# A nanobody against a Eubacteriales transcriptional repressor

The target is a transcriptional repressor from Eubacteriales, or possibly one domain of it.

Target sequence: MDSGSGFREILRHAGLKYTKQRASILKVLTESEQPVSAEQIFLELQRNGTNANLSTVYRILESLAAKGIVLKTSIGSDTKALFEMNSSVHKHRMICINCRDMTSVEGCPLEEYEKMLKDRTGFDVTGHKLEIYGYCEKCKKQNK

Starting nanobody, numbered sequentially along the chain: EVQLVESGGGLVQAGGSLRLSCVASGIDISRRLMAWYRQPPGNERDWVATILYAIKVYADSVKGRFTVSRDNAKNTLYLQMNSLEPEDTATYYCWDDRRQIWGQGTLVTVSS

In silico complex, binder last:
């Protein structure tokens, strides 16, 4: 059983042909602790010997996002896209304004509020963004 | 050290149900590609199901009867097997793709 064989089944069921490039990008994303840029993914592929240029990495990420396998996001005021695996778990992030580390918060505090808005206004809510900013424990100790 | 330990196998009558468990240590199963495989007596190991984050995919032979799931708090992968048939008789293995490791397997025997 070769490494990445399970990605073959994932890609096939999404209607995508298996390629080493696609499997390698998915592997990098599954190993990442937080959303990453296409450039970060590209650098990691170079480290592990997968031959792909940056434009190919972008194209593959866009196709994986179109199939719902990955999420393309922007966090804060940054205009650069970040990518992560699509989890069914609705997640929000706490972002340290000093070191930029991200911590996921499980659950959604807006679920009940969105129900109330739908009932009151008739608006069909399809999503929201919630980001929480502050200082992580390490930076709080160093904050002057 | 990464370890995968399967349990929950046994003897069951055709039409019955079993739930297999795979307890993982040394890894966080919620963030990696995990799979179930089975090896029927005298045959090669066959793919059964794969889970990756929210994505679950199944072999055609088990689709609609088997469900893969995980409990992140217990770091445990599950395979719920319903409407079992004698052809489902096999040793079932848990697989971690990142480390390329198998569990020891748990035997499921489905009697007619």
């Amino acid at each position: 059983m070769d490494s990445g064989s399970g990605f073959r089944e994932i890609l096939r069921h999404a209607g995508l042909k298996y390629t080493k490039q696609r499997a390698s990008i998915l592997k990098v994303l599954t190993e990442s602790e937080q959303p990453v840029s296409a450039e970060q993914i590209f650098l990691e592929l170079q480290r592990n010997g997968t031959n792909a240029n940056l434009s190919t990495v972008y194209r593959i990420l866009e196709s994986l996002a179109a199939k719902g396998i990955v999420l393309k996001t922007s966090i804060g005021s940054d205009t650069k896209a970040l990518f992560e695996m699509n989890s069914s778990v609705h997640k929000h992030r706490m972002i340290c304004i000093n070191c930029r580390d991200m911590t996921s918060v499980e659950g959604c505090p807006l679920e009940e509020y969105e129900k109330m808005l739908k009932d009151r206004t008739g608006f069909d809510v399809t999503g929201h963004k919630l980001e929480i900013y502050g200082y992580c424990e390490k930076c709080k100790k160093q904050n002057k | 050290e990464v370890q995968l330990v399967e349990s929950g196998g046994g003897l069951v009558q055709a039409g019955g149900s079993l739930r297999l468990s795979c307890v993982a240590s040394g890894i966080d199963i919620s963030r990696r590609l995990m799979a179930w495989y089975r090896q029927p007596p005298g045959n090669e190991r066959d793919w059964v199901a794969t889970i990756l984050y929210a994505i679950k995919v199944y072999a055609d032979s088990v689709k609609g009867r088997f469900t893969v799931s995980r409990d992140n708090a217990k770091n445990t992968l599950y395979l719920q097997m319903n409407s079992l048939e004698p052809e489902d008789t096999a040793t079932y293995y848990c697989w971690d793709d990142r480390r390329q490791i198998w569990g020891q397997g748990t035997l499921v025997t489905v009697s007619s």

All structures and effects on binding described here are computed, and none is measured.

## The target's N-terminus

The first design carries S30R + Q100D. The binder's Ser30, in CDR1, has no lasting contact with the target, while Gln100, in CDR3, lies against target Ser3. Predicted affinity rises, and the pair becomes the current lead.

Arg30 stays clear of the target, and Asp100 rests on target Met1. Nearby, binder Asp97 gains hydrogen bonds to target Ser3 and Ser5, and binder Arg98 gains one to Ser3 while losing one to Thr30. A better hold on the N-terminus may explain the gain, though neither swap is tested alone.

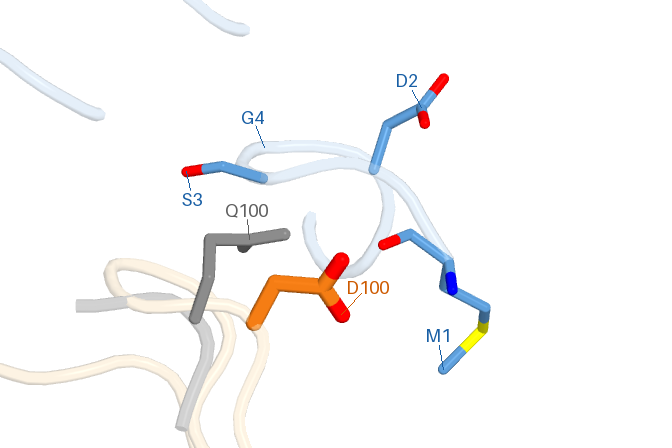
Q100D beside target Met1, Asp2, Ser3 and Gly4, with the old side chain gray, the new one orange and target residues blue. Dashes in these pictures mark polar contacts in a single prediction; the text goes by what most predictions agree on, which may be fewer bonds.

## CDR1 and the first helix

L33F enlarges a CDR1 leucine that sits against Gly6 and Phe7 in the target's first helix. The swap is computed to be strongly unfavorable, and no reliable bound structure emerges. Glycine lets a partner approach the helix closely, and a rigid ring may not fit the space that leucine fills.

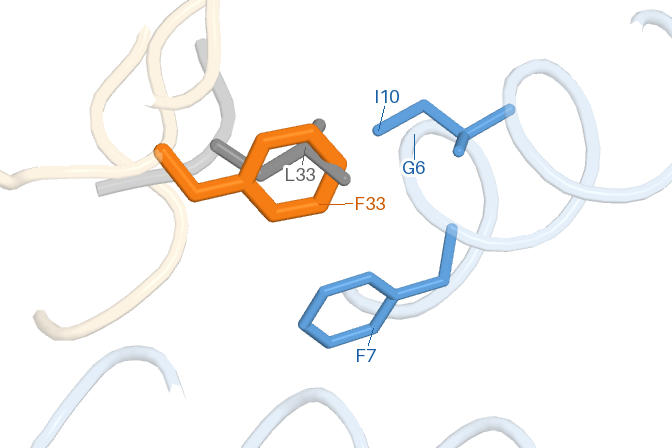
L33F with target Gly6, Phe7 and Ile10.

R31K + L33H alters the same leucine along with binder Arg31, which forms a salt bridge with target Glu33 in the current lead. Predicted affinity falls sharply, and again the model cannot place the binder with confidence. Lysine keeps the positive charge, so suspicion rests on the polar ring at position 33, but the effects cannot be separated.

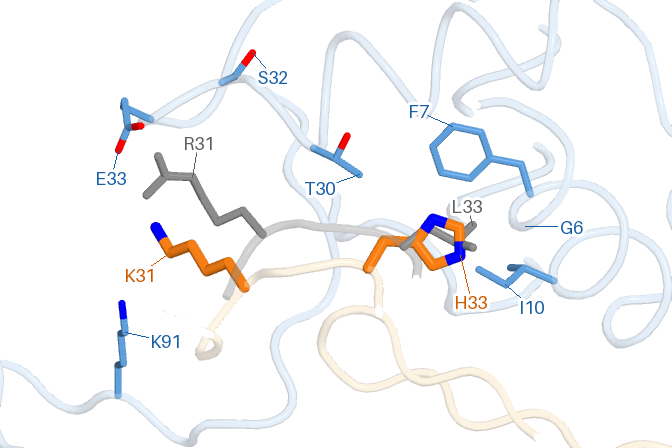
R31K + L33H with target Gly6, Phe7, Ile10 and Glu33.

## Polar anchors and hydrophobic contacts in CDR2 and CDR3

Y53F + D97G changes both loops. The binder's Tyr53, in CDR2, touches target Thr30, Met85 and Ser87 and hydrogen-bonds to the Thr30 backbone. Its Asp97 bonds to the backbone of target Gly4, Ser5 and Gly6. This design is far inferior by the score.

Phe53 keeps the packing but loses the hydrogen bond, and Gly97 only grazes target Ser3. A carboxylate suits the exposed backbone NH groups at the start of a helix, so removing it is plausibly costly, although the missing hydroxyl may also contribute.

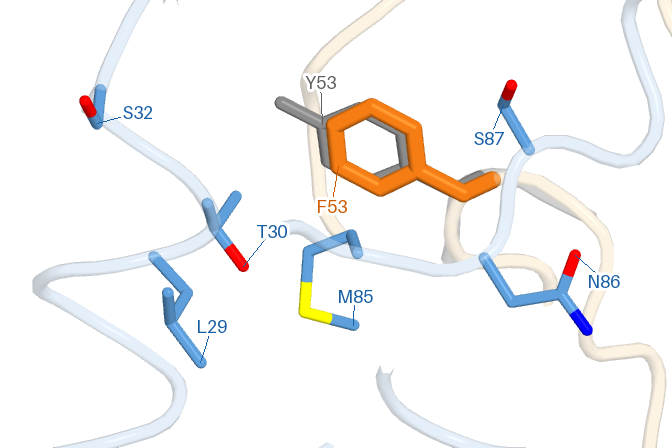
Y53F with target Thr30, Met85 and Ser87.

In A54T + I55F, both swaps lie in CDR2, where Ala54 touches target Ser87 and Ser88, and Ile55 meets target Ile10 and Ile69. Predicted affinity is essentially unchanged, and neither swap is kept. Thr54 hydrogen-bonds to target Ser88, while Phe55 trades Ile10 for Asn86, and binder Tyr53 stops packing against Thr30. The gains and losses may cancel.

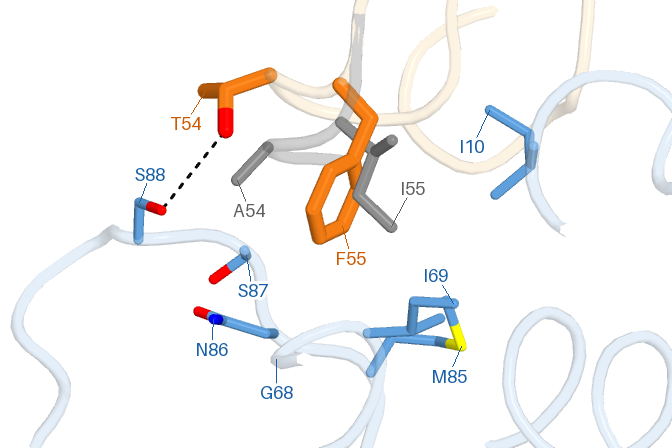
A54T + I55F with target Ile10, Ile69, Asn86, Ser87 and Ser88.

W95I replaces the CDR3 tryptophan that covers target Met1 and Gly6. The swap is predicted to impair binding severely. Ile95 makes no persistent contact, and the backbones of binder Asp97 and Arg98 lose their bonds to target Ser3. The broad indole seems to act as a platform for the target's N-terminus, a role that hydrophobicity alone does not fill.

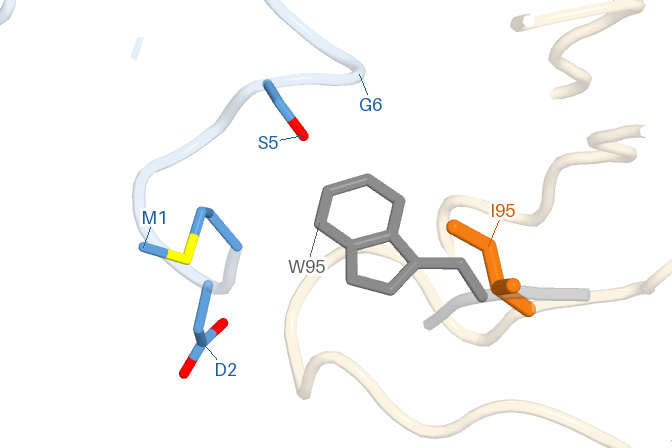
W95I with target Met1, Asp2, Ser5 and Gly6.

I55T puts a smaller, more polar residue in place of the binder isoleucine that touches target Ile10 and Ile69. It is computed to be favorable and joins the current lead.

Thr55 keeps only the contact with Ile10, but binder Ala54 now reaches target Asn86 and binder Val57 touches Ile10. Farther away, binder Arg98 exchanges its salt bridge with target Glu31 for a hydrogen bond to Thr30. The shorter branched side chain may let CDR2 settle more comfortably.

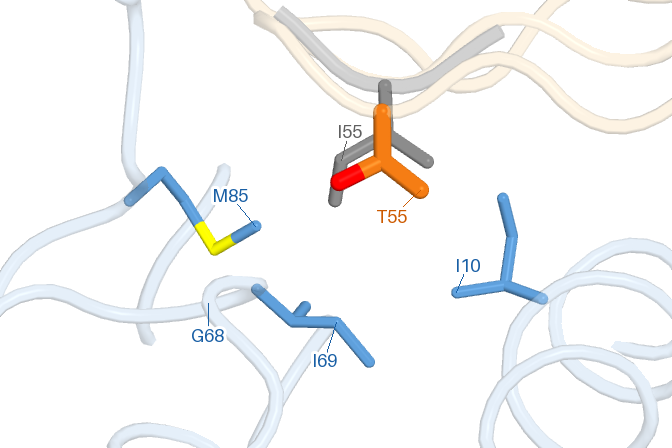
I55T with target Ile10, Gly68, Ile69 and Met85.

T55S + W95F + D100N trims the binder's Thr55, on target Ile10, and Trp95, on Met1 and Gly6, and neutralizes Asp100, also on Met1. Predicted affinity is lower. Ser55 and Asn100 retain their partners, whereas Phe95 loses steady contact. This echoes W95I and suggests that even another aromatic ring is too small, though the other swaps may share the cost.

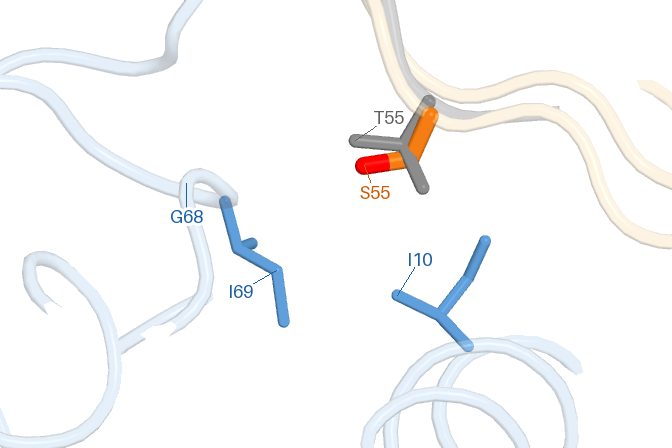
T55S with target Ile10, Gly68 and Ile69.

## Around target Thr30 and Glu33

M34L + Y53M pairs a swap at binder Met34, which has no regular target partner, with one at Tyr53, which bonds to the backbone of target Thr30. The combination is inferior by the score.

Leu34 is likewise out of contact, and Met53 keeps target Met85 and Ser87 but lets go of Thr30. Binder Arg31 leaves Glu33 for the backbone of target Leu29 and Ser32. Tyrosine may therefore help organize its neighbors as well as making its own contacts.

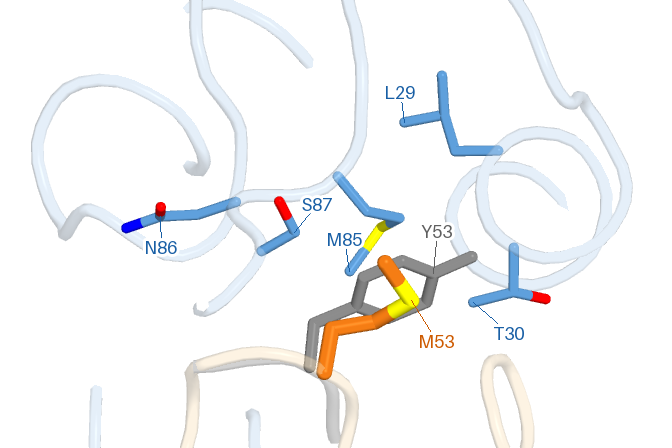
Y53M with target Leu29, Thr30, Met85 and Ser87.

R31E + V57I reverses the binder charge facing target Glu33 and enlarges Val57, a CDR2 residue lying on target Glu9, Ile10 and His13. Predicted affinity falls steeply. Ile57 keeps the same partners, while the binder's new Glu31 turns to target Ser87 and Lys91. Its salt bridge with Lys91 does not rescue the design, and placing an acid near the target's Glu33 is the likelier problem.

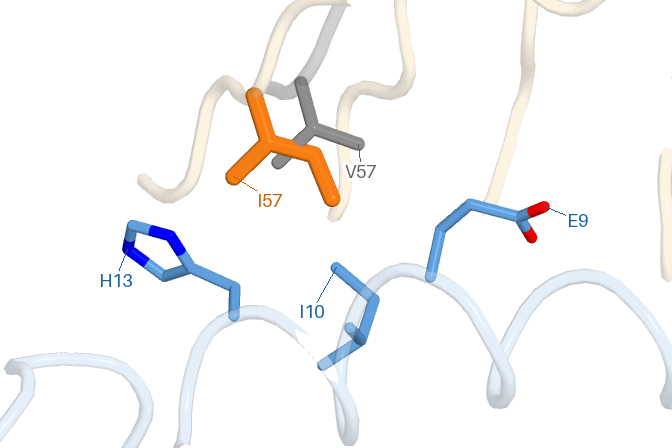
V57I with target Glu9, Ile10 and His13.

Y53M then appears alone, replacing the tyrosine that spans target Thr30, Met85 and Ser87. It is predicted to impair binding. Once more the Thr30 contact disappears and binder Arg31 abandons Glu33, and this time binder Leu52 also slips off target Ile10. The tyrosine swap is thus enough to account for the earlier loss with M34L.

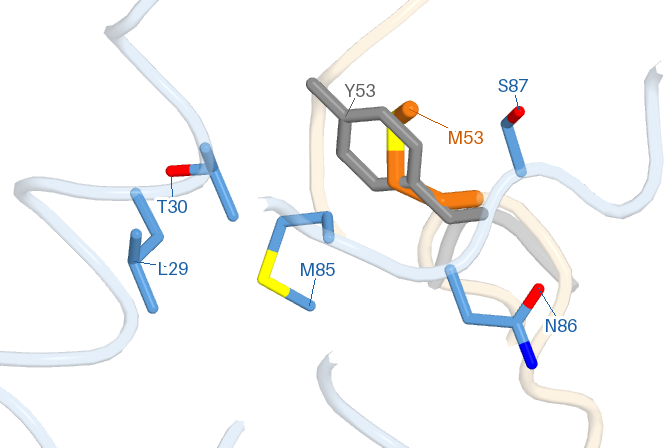
Y53M with target Leu29, Thr30, Met85, Asn86 and Ser87.

Y53M + D100E combines that swap with a lengthening of the binder aspartate resting on target Met1. Predicted affinity is much lower than that of the current lead.

Glu100 spreads across target Met1, Asp2 and Ser3, but binder Asp97 loses bonds to Ser3 and Ser5. Binder Arg31, again parted from Glu33, sits near the like charge of target Lys91. Since Y53M alone costs less, the longer acid appears to add harm despite its wider contact.

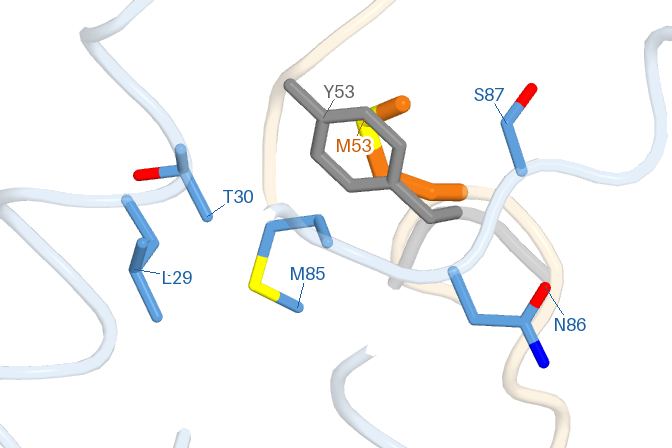
Y53M with target Thr30, Met85, Asn86 and Ser87.

R32H changes a CDR1 arginine that has no stable contact with the target. The swap is computed to be about neutral and is not retained. His32 does not engage the target either. Binder Tyr53 loses its hydrogen bond to target Thr30 with little consequence, which hints that the ring's packing matters apart from that bond.

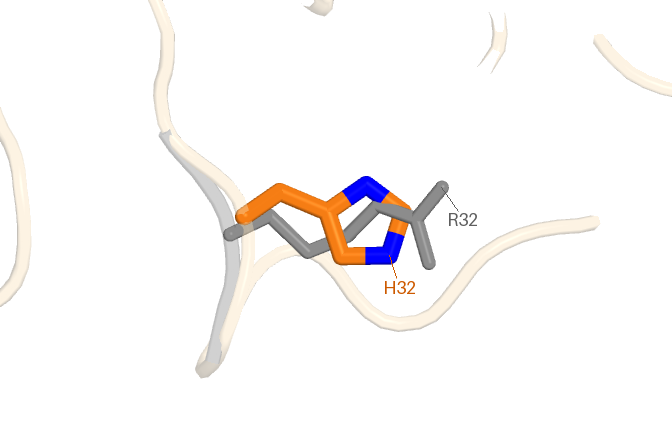
R32H, with no target residue close enough to be drawn.

## Across the binding loops

R31L + L33F + Y53K replaces the binder residues that meet target Glu33, the Gly6 and Phe7 patch, and the Thr30 and Met85 surface, respectively. The design is computed to be highly unfavorable, and its binding mode is unresolved. L33F alone has a similar effect, so little can be inferred about the other swaps.

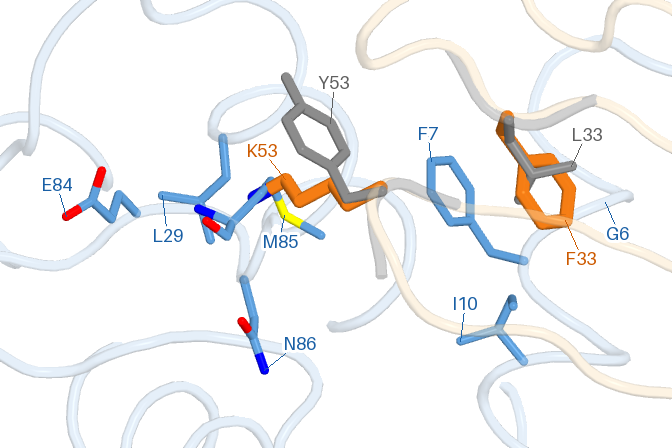
L33F and Y53K laid onto the earlier design's pose, with target Gly6, Phe7, Ile10, Leu29 and Met85.

Y53L + T55I + D97Q swaps the tyrosine on target Thr30, returns the threonine on Ile10 to isoleucine, and changes the aspartate at the start of the target's first helix. Predicted affinity falls.

Leu53, like methionine, misses Thr30, and binder Arg31 again loses Glu33. Ile55 regains target Ile69. Gln97 reaches target Ser3 and Phe7 but gives up the backbone bonds to Gly4, Ser5 and Gly6. Each swap could contribute to the loss.

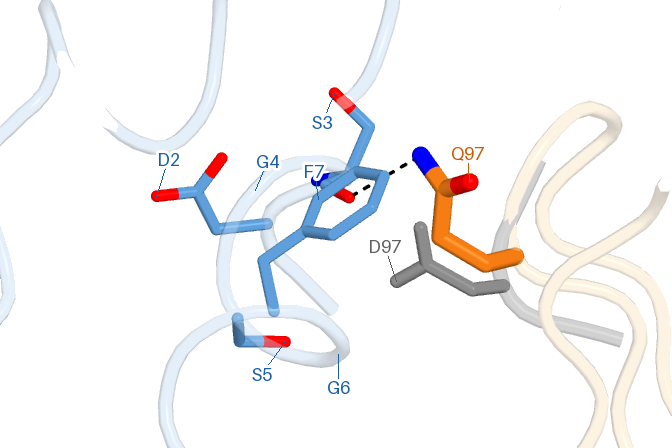
D97Q with target Ser3, Gly4, Ser5, Gly6 and Phe7.

M34L + L52V + R99N shortens Leu52, a CDR2 residue touching target Phe7, Ile10 and Met85, and changes binder Met34 and Arg99, neither of which has a steady partner. The design is superior by the score and becomes the current lead.

Val52 holds target Ile10 and Met85 and exchanges Phe7 for Thr30, while Leu34 and Asn99 stay out of contact. Binder Arg98 recovers its salt bridge with target Glu31 and Asp100 bonds to the Met1 backbone, although bonds from Asp97 to Ser3 and from Arg98 to Thr30 are lost. A better fit of both loops is plausible, but no single swap can take the credit.

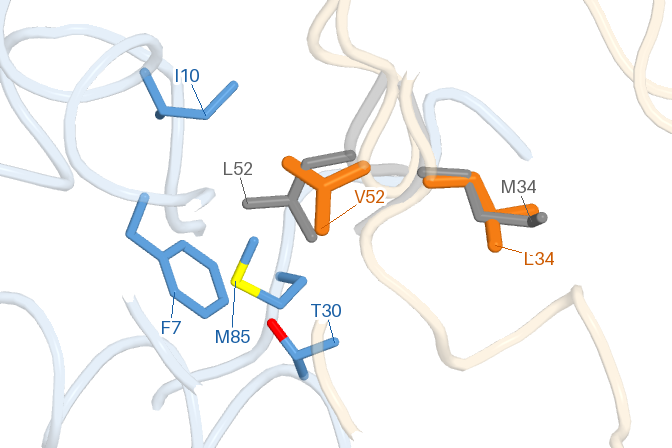
L52V + M34L with target Phe7, Ile10, Thr30 and Met85.

## The assembled interface

The best design carries S30R + M34L + L52V + I55T + R99N + Q100D. Its predicted affinity is far higher than that of the starting nanobody, and its interface is modelled with confidence.

Final sequence: EVQLVESGGGLVQAGGSLRLSCVASGIDIRRRLLAWYRQPPGNERDWVATIVYATKVYADSVKGRFTVSRDNAKNTLYLQMNSLEPEDTATYYCWDDRNDIWGQGTLVTVSS

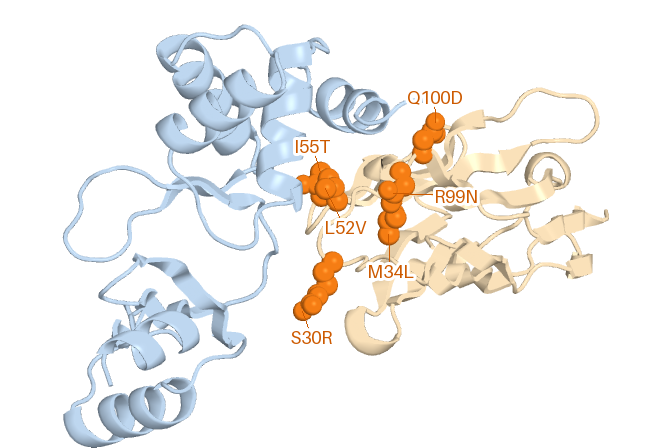
The whole final complex, with the target pale blue, the binder pale orange and the side chains that differ from the start as orange spheres.

At the target's N-terminus, the predictions favor a broad tryptophan at binder position 95 and short acids at 97 and 100, with Asp97 meeting the backbone at the start of the helix. Along that helix they favor leucine at 33, against target Gly6 and Phe7, and compact branched residues around target Ile10: Val52, Thr55 and Val57. Of these, only Thr55 has a predicted benefit shown in isolation. Binder Tyr53 suits the surface formed by target Thr30, Met85 and Ser87, while Arg31 and Arg98 complement target Glu33 and Glu31.

The predictions argue against rings at binder position 33, smaller residues at 95 and aliphatic replacements for Tyr53. On evidence from combined swaps, they also discourage an acid at 31, loss of the carboxylate at 97 and a longer acid at 100. Additional contacts alone are a poor guide, and the favored side chains appear to be those that fit while leaving their neighbors well placed.